# Substitutions in a minibinder against a DUF5069 domain-containing protein

Target, a DUF5069 domain-containing protein from Verrucomicrobiota: MPRVAGLRSPYDKSVGGLHHLGRMLDKIRLMQSGALPEHYHRNYGLSIGLDGQLCGFLGVAFADVAAQVAAGRADGDVAEWIFTTGLRPNRMQTLVWNEHSRKIGWNDRVAAFNAKVKTEPGWEHLTAITSFDLIEQSEEREPPAMKA

Starting minibinder, 71 residues: RSPLPDAERMSADDLRAFIAGLKTTPPDELKKLFKWFIYLNTGEPPTDESVRATKDEALRLAEAILAAKEA

The two are predicted to dock like this:
Amino acid sequence: MPRVAGLRSPYDKSVGGLHHLGRMLDKIRLMQSGALPEHYHRNYGLSIGLDGQLCGFLGVAFADVAAQVAAGRADGDVAEWIFTTGLRPNRMQTLVWNEHSRKIGWNDRVAAFNAKVKTEPGWEHLTAITSFDLIEQSEEREPPAMKA
Amino acid sequence: RSPLPDAERMSADDLRAFIAGLKTTPPDELKKLFKWFIYLNTGEPPTDESVRATKDEALRLAEAILAAKEA
């Protein structure tokens, strides 16, 4: 599937040094403007998905983050609100989140779910293992291993 | 499988910060930090035992790799 305009890679760390935070804010903007494609909606704010896991890590509710975005705040202002209201991760906590998130789907309980997604019509050409790399492949971006 | 982080991709400074953080962080805070890693690997919420095992394995790997980088 082609890239969605205004939707960053989950590998992007430009907001707070954290994987997925920039992408999550982009998804919120796209959803609130009606521009988020339908097939992204099942994971939007899902408590066990990347949005829910990231919000849990940061000690904030997804709905409250969405409210900050709805108020028209830029990434830096939303991030500062998150870090003031919830957790401002230290260096060790940031490393733990960034390594955990990029490995989701590798030799864990998500692996079977990702394998099942690859059997769905239109997804059968995907070969990536992790959730991050599946997202990259499905959105036609190069995996980070090739970028590094 | 290593719980976190991929220590071979980390700088020596990152490894030192990670090791120090693991050694100084209270068990209840480590439980929150490792919650999703443990749940995704085991299907169970974290326990004192699984948090300790996760911490010990992460330290073992990080210390070994730091020693190799500084050799």

The site comprises a helical stretch of the target from R91 to K103, the following residues through V110, and a patch around I48, Q53 and F57. The binder meets it with an N-terminal loop and two helices. All structures and binding outcomes here come from computation, not measurement. Each step modifies the best design so far, called the template, and is compared with it.

## Step 1: F18L

Binder F18, in helix 1, rests against target V96. F18L yields a binder predicted to grip the target more firmly than the starting design. The leucine contacts target M92 instead, suggesting that a smaller aliphatic group fits this surface better. F18L is carried forward.

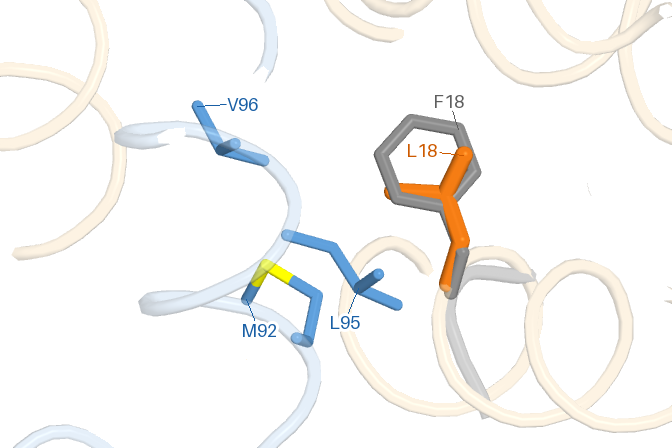
F18L beside target M92, L95 and V96, with the old side chain gray, the new one orange and target residues blue. These views use one predicted model apiece and draw its polar contacts as dashes; some don't hold up in repeat predictions, and the text doesn't count them.

## Step 2: D13N, A17G and L18F

In helix 1, binder D13 grazes target R91, A17 lies against it, and L18 meets target M92. The predicted binding call for the three substitutions is a loss. N13 and G17 make no lasting contact, while F18 touches target M92 and V96. Undoing step 1 and loosening contact with target R91 may both contribute. The template stands.

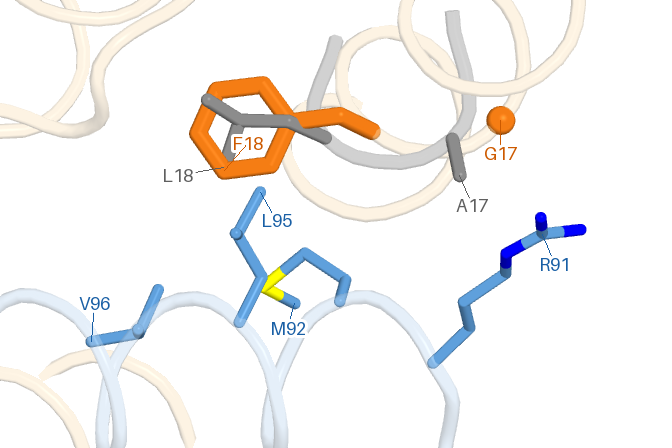
L18F and A17G with target R91, M92, L95 and V96.

## Step 3: A17G

Binder A17 sets its methyl group against target R91. If A17G were made alone, binding would probably be severely compromised. Glycine only brushes target M92, and probably costs both packing and helix stability. The contacts do not explain why the loss is milder in step 2. A17 stays.

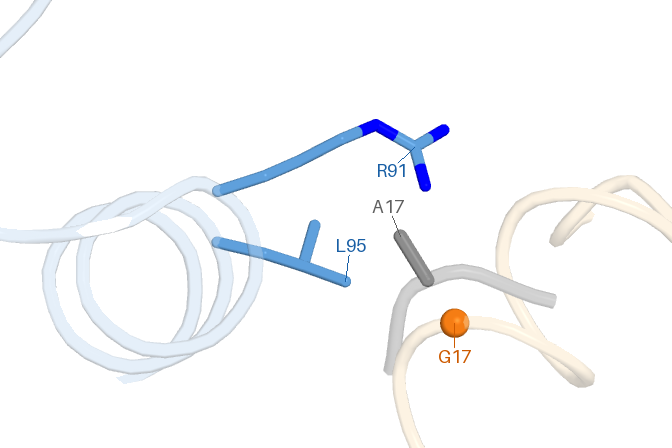
A17G with target R91 and L95.

## Step 4: L33V

Binder L33, in helix 2, nestles among target F57, M92, Q93 and V96. L33V yields a binder expected to hold the target less firmly than the template. Valine keeps the other partners but loses F57, apparently being too short to span them all. L33 is retained.

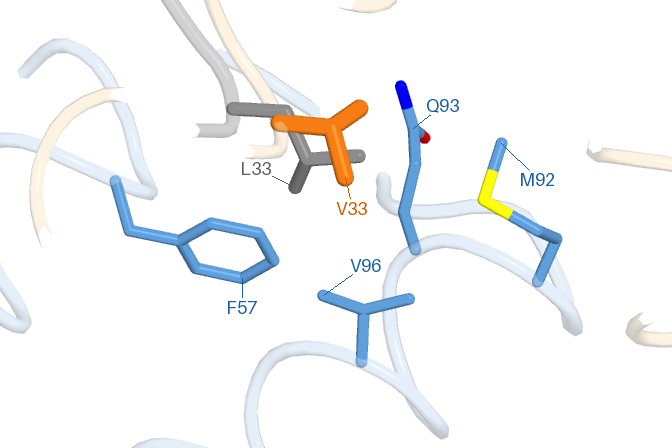
L33V with target F57, M92, Q93 and V96.

## Step 5: L18R

Binder L18 makes a nonpolar contact with target M92. The computed call for L18R is a large loss. The variant cannot be placed reliably on the target, so its contacts are unknown. A long, charged side chain is probably costly to bury here, and the template is unchanged.

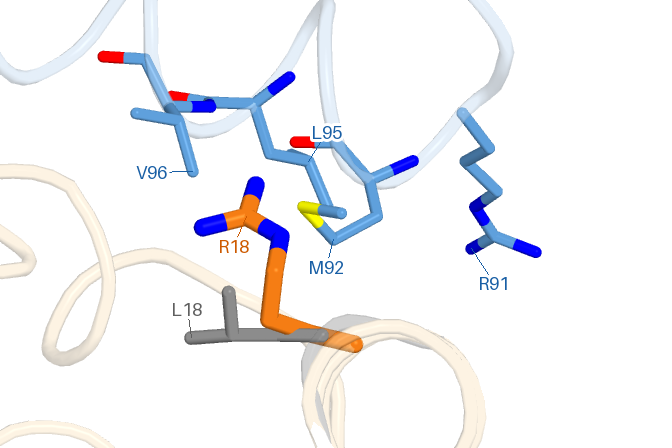
L18R, laid onto the earlier design's pose, with target R91, M92, L95 and V96.

## Step 6: W36Q

Binder W36, in helix 2, covers target I48 and Q53. With W36Q, binding is predicted to be badly compromised. Glutamine touches target G56 instead, and likely cannot replace the broad packing surface of the indole ring. W36 stays.

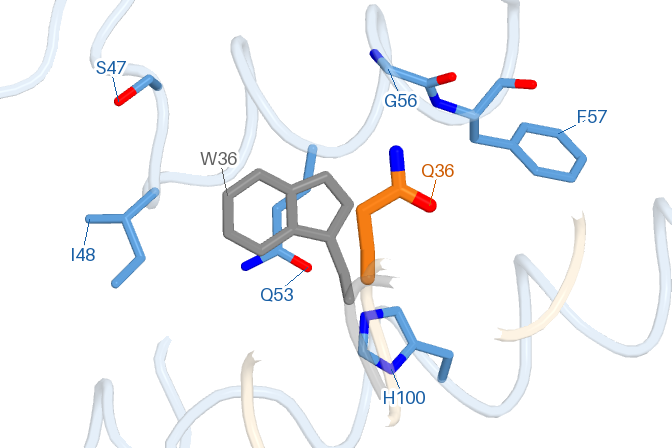
W36Q with target S47, I48, Q53, G56, F57 and H100.

## Step 7: T42R

Binder T42, in helix 2, only skims target R109. T42R yields a binder modelled to grip about as firmly as the template. Arginine finds no consistent partner, as might be expected at the rim of an interface. It is not adopted.

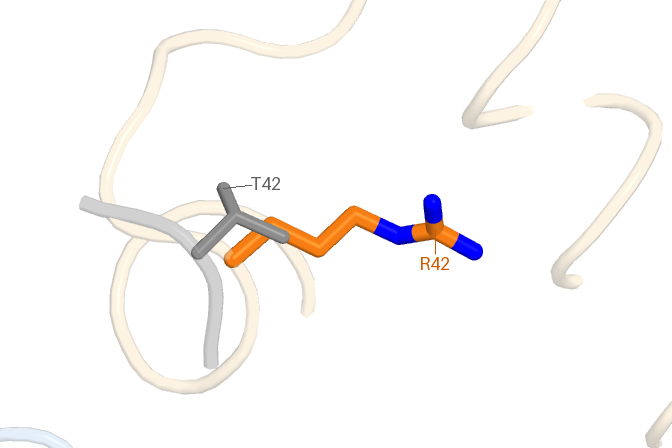
T42R, with no target residue near enough to be drawn.

## Step 8: L22P

Binder L22, in helix 1, lightly touches target M92. The predicted call for L22P is a large loss. Proline does contact M92, but binder L33 loses target M92 and Q93, and binder W36 loses target I48. Lacking a backbone amide hydrogen, proline may distort helix 1 and so shift helix 2. L22 is retained.

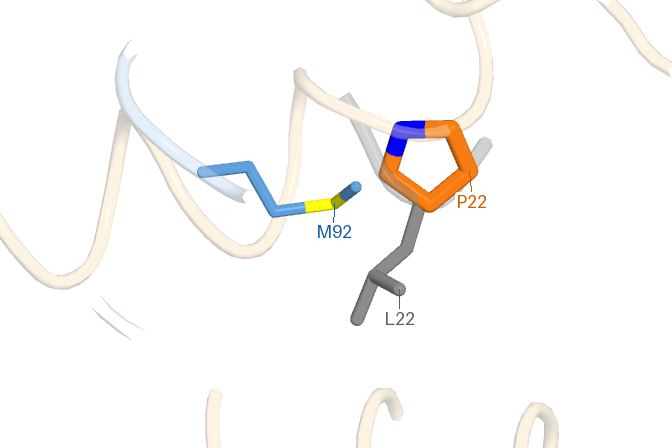
L22P with target M92, the old binder laid onto the new pose.

## Step 9: F34H

In the template, F34 of helix 2 has only marginal contact with target V96. If F34H were made, modelled binding would be greatly weakened. Histidine has no stable target contact, binder L33 loses target V96, and binder W36 trades target I48 and Q53 for G56. The nonpolar phenyl ring may therefore help position its neighbours. F34 stays.

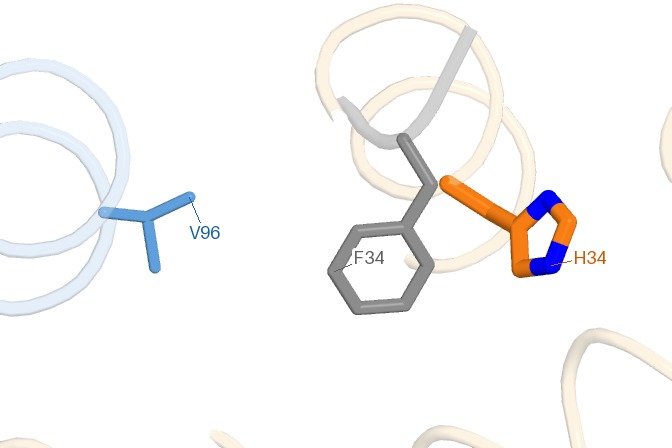
F34H with target V96.

## Step 10: L33F

Binder L33 bridges target F57, M92, Q93 and V96. L33F yields a binder predicted to grip far less firmly than the template. The ring keeps F57 and Q93 and reaches target L87, but loses M92 and V96, suggesting that it is too bulky to sit where leucine does. The template stands.

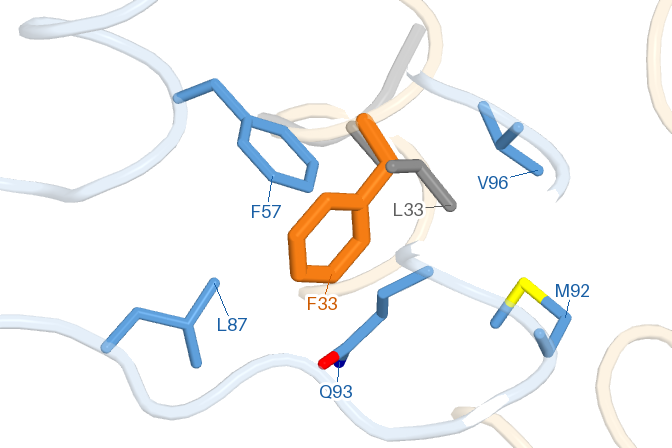
L33F with target F57, L87, M92, Q93 and V96.

## Step 11: L40A

Binder L40, in helix 2, lies against target I104, D108 and V110, and its backbone hydrogen-bonds to that of target R109. The computed call for L40A is a large loss. No dependable binding arrangement emerges. A methyl group probably leaves too much of this pocket empty, and L40 is retained.

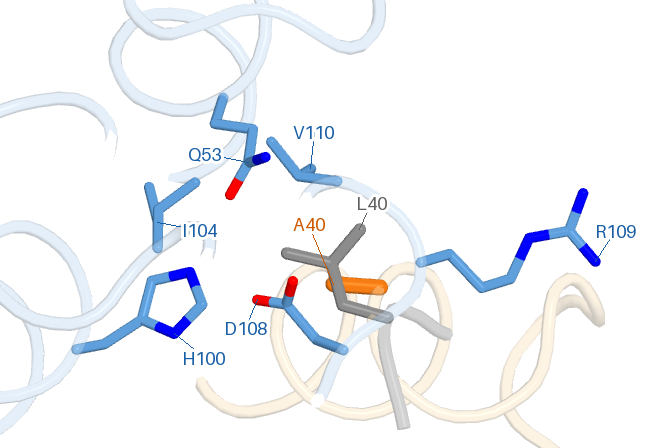
L40A with target Q53, H100, I104, D108, R109 and V110.

## Step 12: R1Q, D6E and L40Y

In the binder's loop, R1 touches target N107 and D6 forms a salt bridge with target R102, while L40 of helix 2 sits by target I104 and V110. With all three substitutions, binding is expected to be heavily compromised. Q1 grazes target I129, and E6 lies against target E99 without the salt bridge. Y40 leaves the pocket for target I48 and Q53, hydrogen-bonding to the backbone of target S47. Its hydroxyl may resist burial, but the individual effects are unresolved. None is kept.

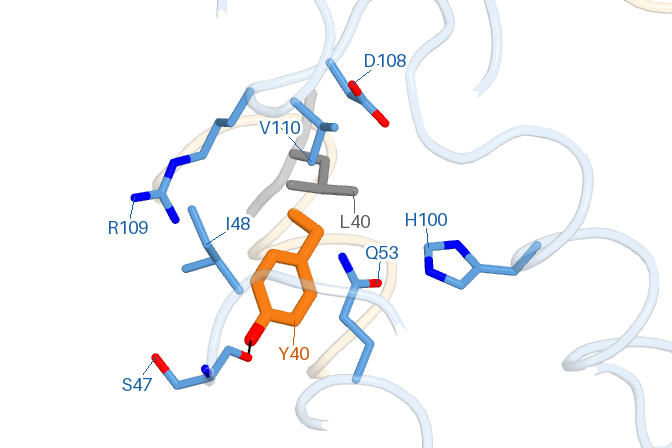
L40Y with target S47, I48, Q53, H100, D108, R109 and V110.

## Step 13: T42S

Binder T42 sits just within reach of target R109. T42S yields a binder with about the same predicted grip as the template. Serine keeps the glancing contact, so threonine's methyl group seems to add little. The template is unchanged.

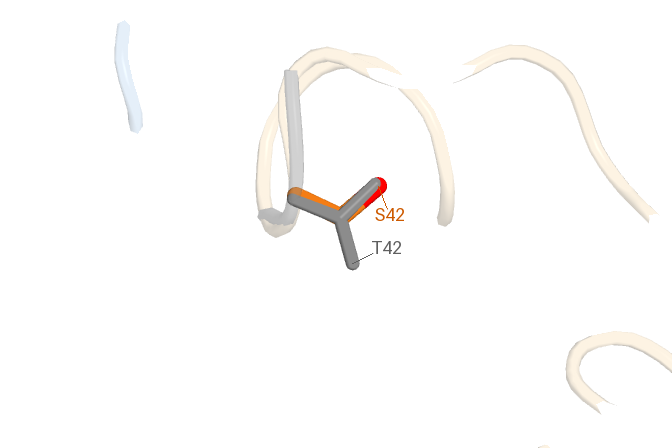
T42S, with no target residue near enough to be drawn.

## Step 14: L18V

Binder L18 leans on target M92. The predicted call for L18V is a gain. Valine contacts both M92 and L95 of the target. Elsewhere, binder L22 settles against target M92, binder W36 reaches target S47, and binder R1 forms a salt bridge with target D108. The compact side chain may let helix 1 seat more closely. L18V is carried forward.

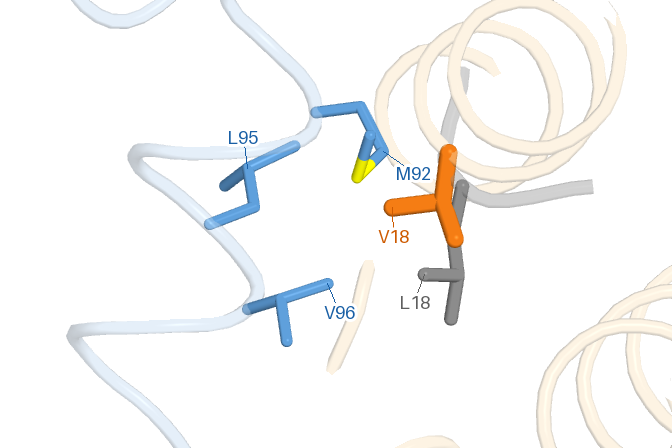
L18V with target M92, L95 and V96.

## Step 15: P3V, M10F and L40F

In the binder's loop, P3 brushes target V96 and M10 rests on target L95. Binder L40 contacts target I48, I104, D108 and V110. With these substitutions, modelled binding is improved. V3 sits against target V96, and F10 spans target L95 and E99. F40 exchanges target I48 for Q53 and H100, keeping its other partners and the backbone hydrogen bond to target R109. Fuller nonpolar packing is a plausible cause, though no single substitution can be credited. All three enter the template.

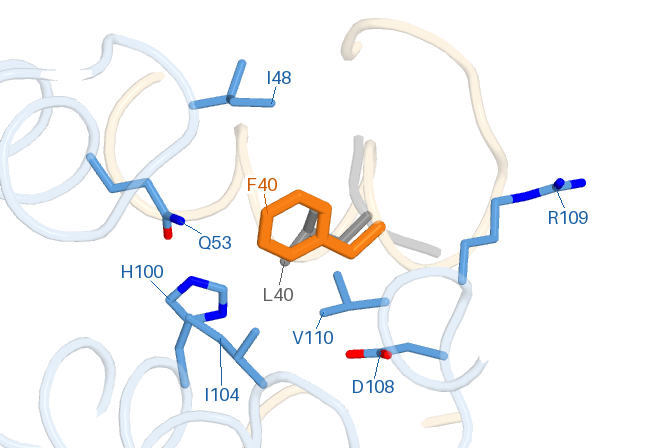
L40F with target I48, Q53, H100, I104, D108, R109 and V110.

## Step 16: V18A, L22F and L30V

Binder V18 contacts target M92 and L95. Binder L22 also meets M92, which L30 of helix 2 only grazes. The substitutions yield a binder computed to grip far less firmly than the template. The binder sits differently: A18 loses target L95, A18 and F22 both touch M92, and V30 has no persistent partner. Redistributing bulk around M92 may spoil the fit. None is kept.

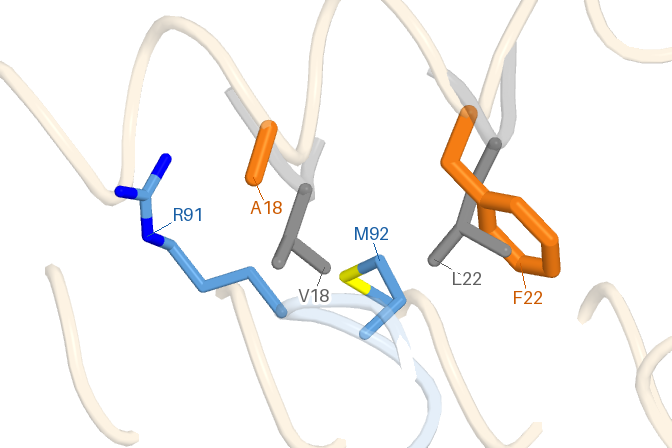
V18A and L22F with target R91 and M92, the old binder laid onto the new pose.

## Step 17: L33Y

Binder L33 still lies among target F57, M92, Q93 and V96. The predicted call for L33Y is a large loss. Tyrosine keeps these partners and adds a hydrogen bond to the Q93 backbone, so its own contacts do not explain the result. Its bulk may displace the binder, whose D6 loses a salt bridge to target K103 and whose T25 leaves target M92. L33 stays.

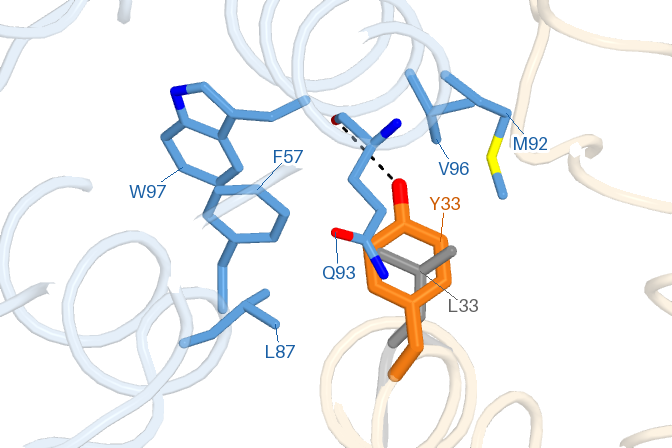
L33Y with target F57, L87, M92, Q93, V96 and W97, the old binder laid onto the new pose.

## Step 18: S2Q, G21D and F40L

Binder S2, in the loop, has no regular partner, G21 of helix 1 skims target M92, and F40 fills the pocket by target H100, I104 and V110. If all three were substituted, predicted binding would be severely compromised. The variant has no reliable placement. Since leucine serves at position 40 in earlier templates, the new charge near target M92 is a suspect, though it is not tested alone. The template stands.

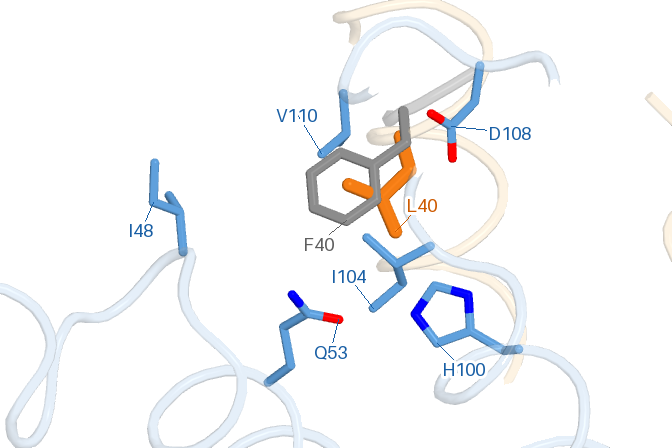
F40L, laid onto the earlier design's pose, with target I48, Q53, H100, I104, D108 and V110.

## The final design and what the target favors

The best design is that of step 15. It carries P3V, M10F, F18V and L40F relative to the start, and is predicted to bind far better, with a confidently modelled interface.

Final sequence: RSVLPDAERFSADDLRAVIAGLKTTPPDELKKLFKWFIYFNTGEPPTDESVRATKDEALRLAEAILAAKEA

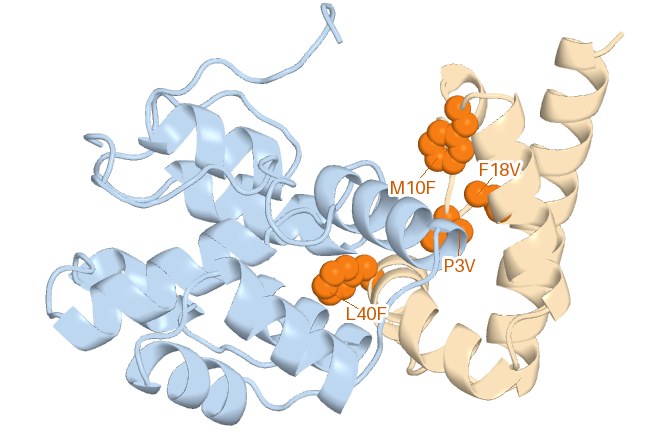
The whole final complex, with the target pale blue, the binder pale orange and side chains that differ from the start as orange spheres.

The predictions favor a largely nonpolar interface with closely matched side-chain sizes. On binder helix 2, leucine at 33 bridges target F57, M92 and V96, and outperforms valine, phenylalanine and tyrosine. Tryptophan at 36 covers target I48 and Q53, with phenylalanine at 34 as a likely support. Position 40 favors a large hydrophobic residue, leucine or phenylalanine, beside target I104 and V110.

On helix 1, the preferences are alanine at 17 against target R91, and valine over leucine over phenylalanine at 18, near target M92 and L95. The best design also has nonpolar loop residues at 3 and 10, and salt bridges from binder D6 to target R102 and K103 and from binder D14 to target R91, although their separate contributions are untested.

The predictions argue against glycine at 17, proline at 22, alanine at 40, and the polar or charged replacements tried at 18, 34 and 36. Binder position 42 accepts serine or arginine with little predicted effect.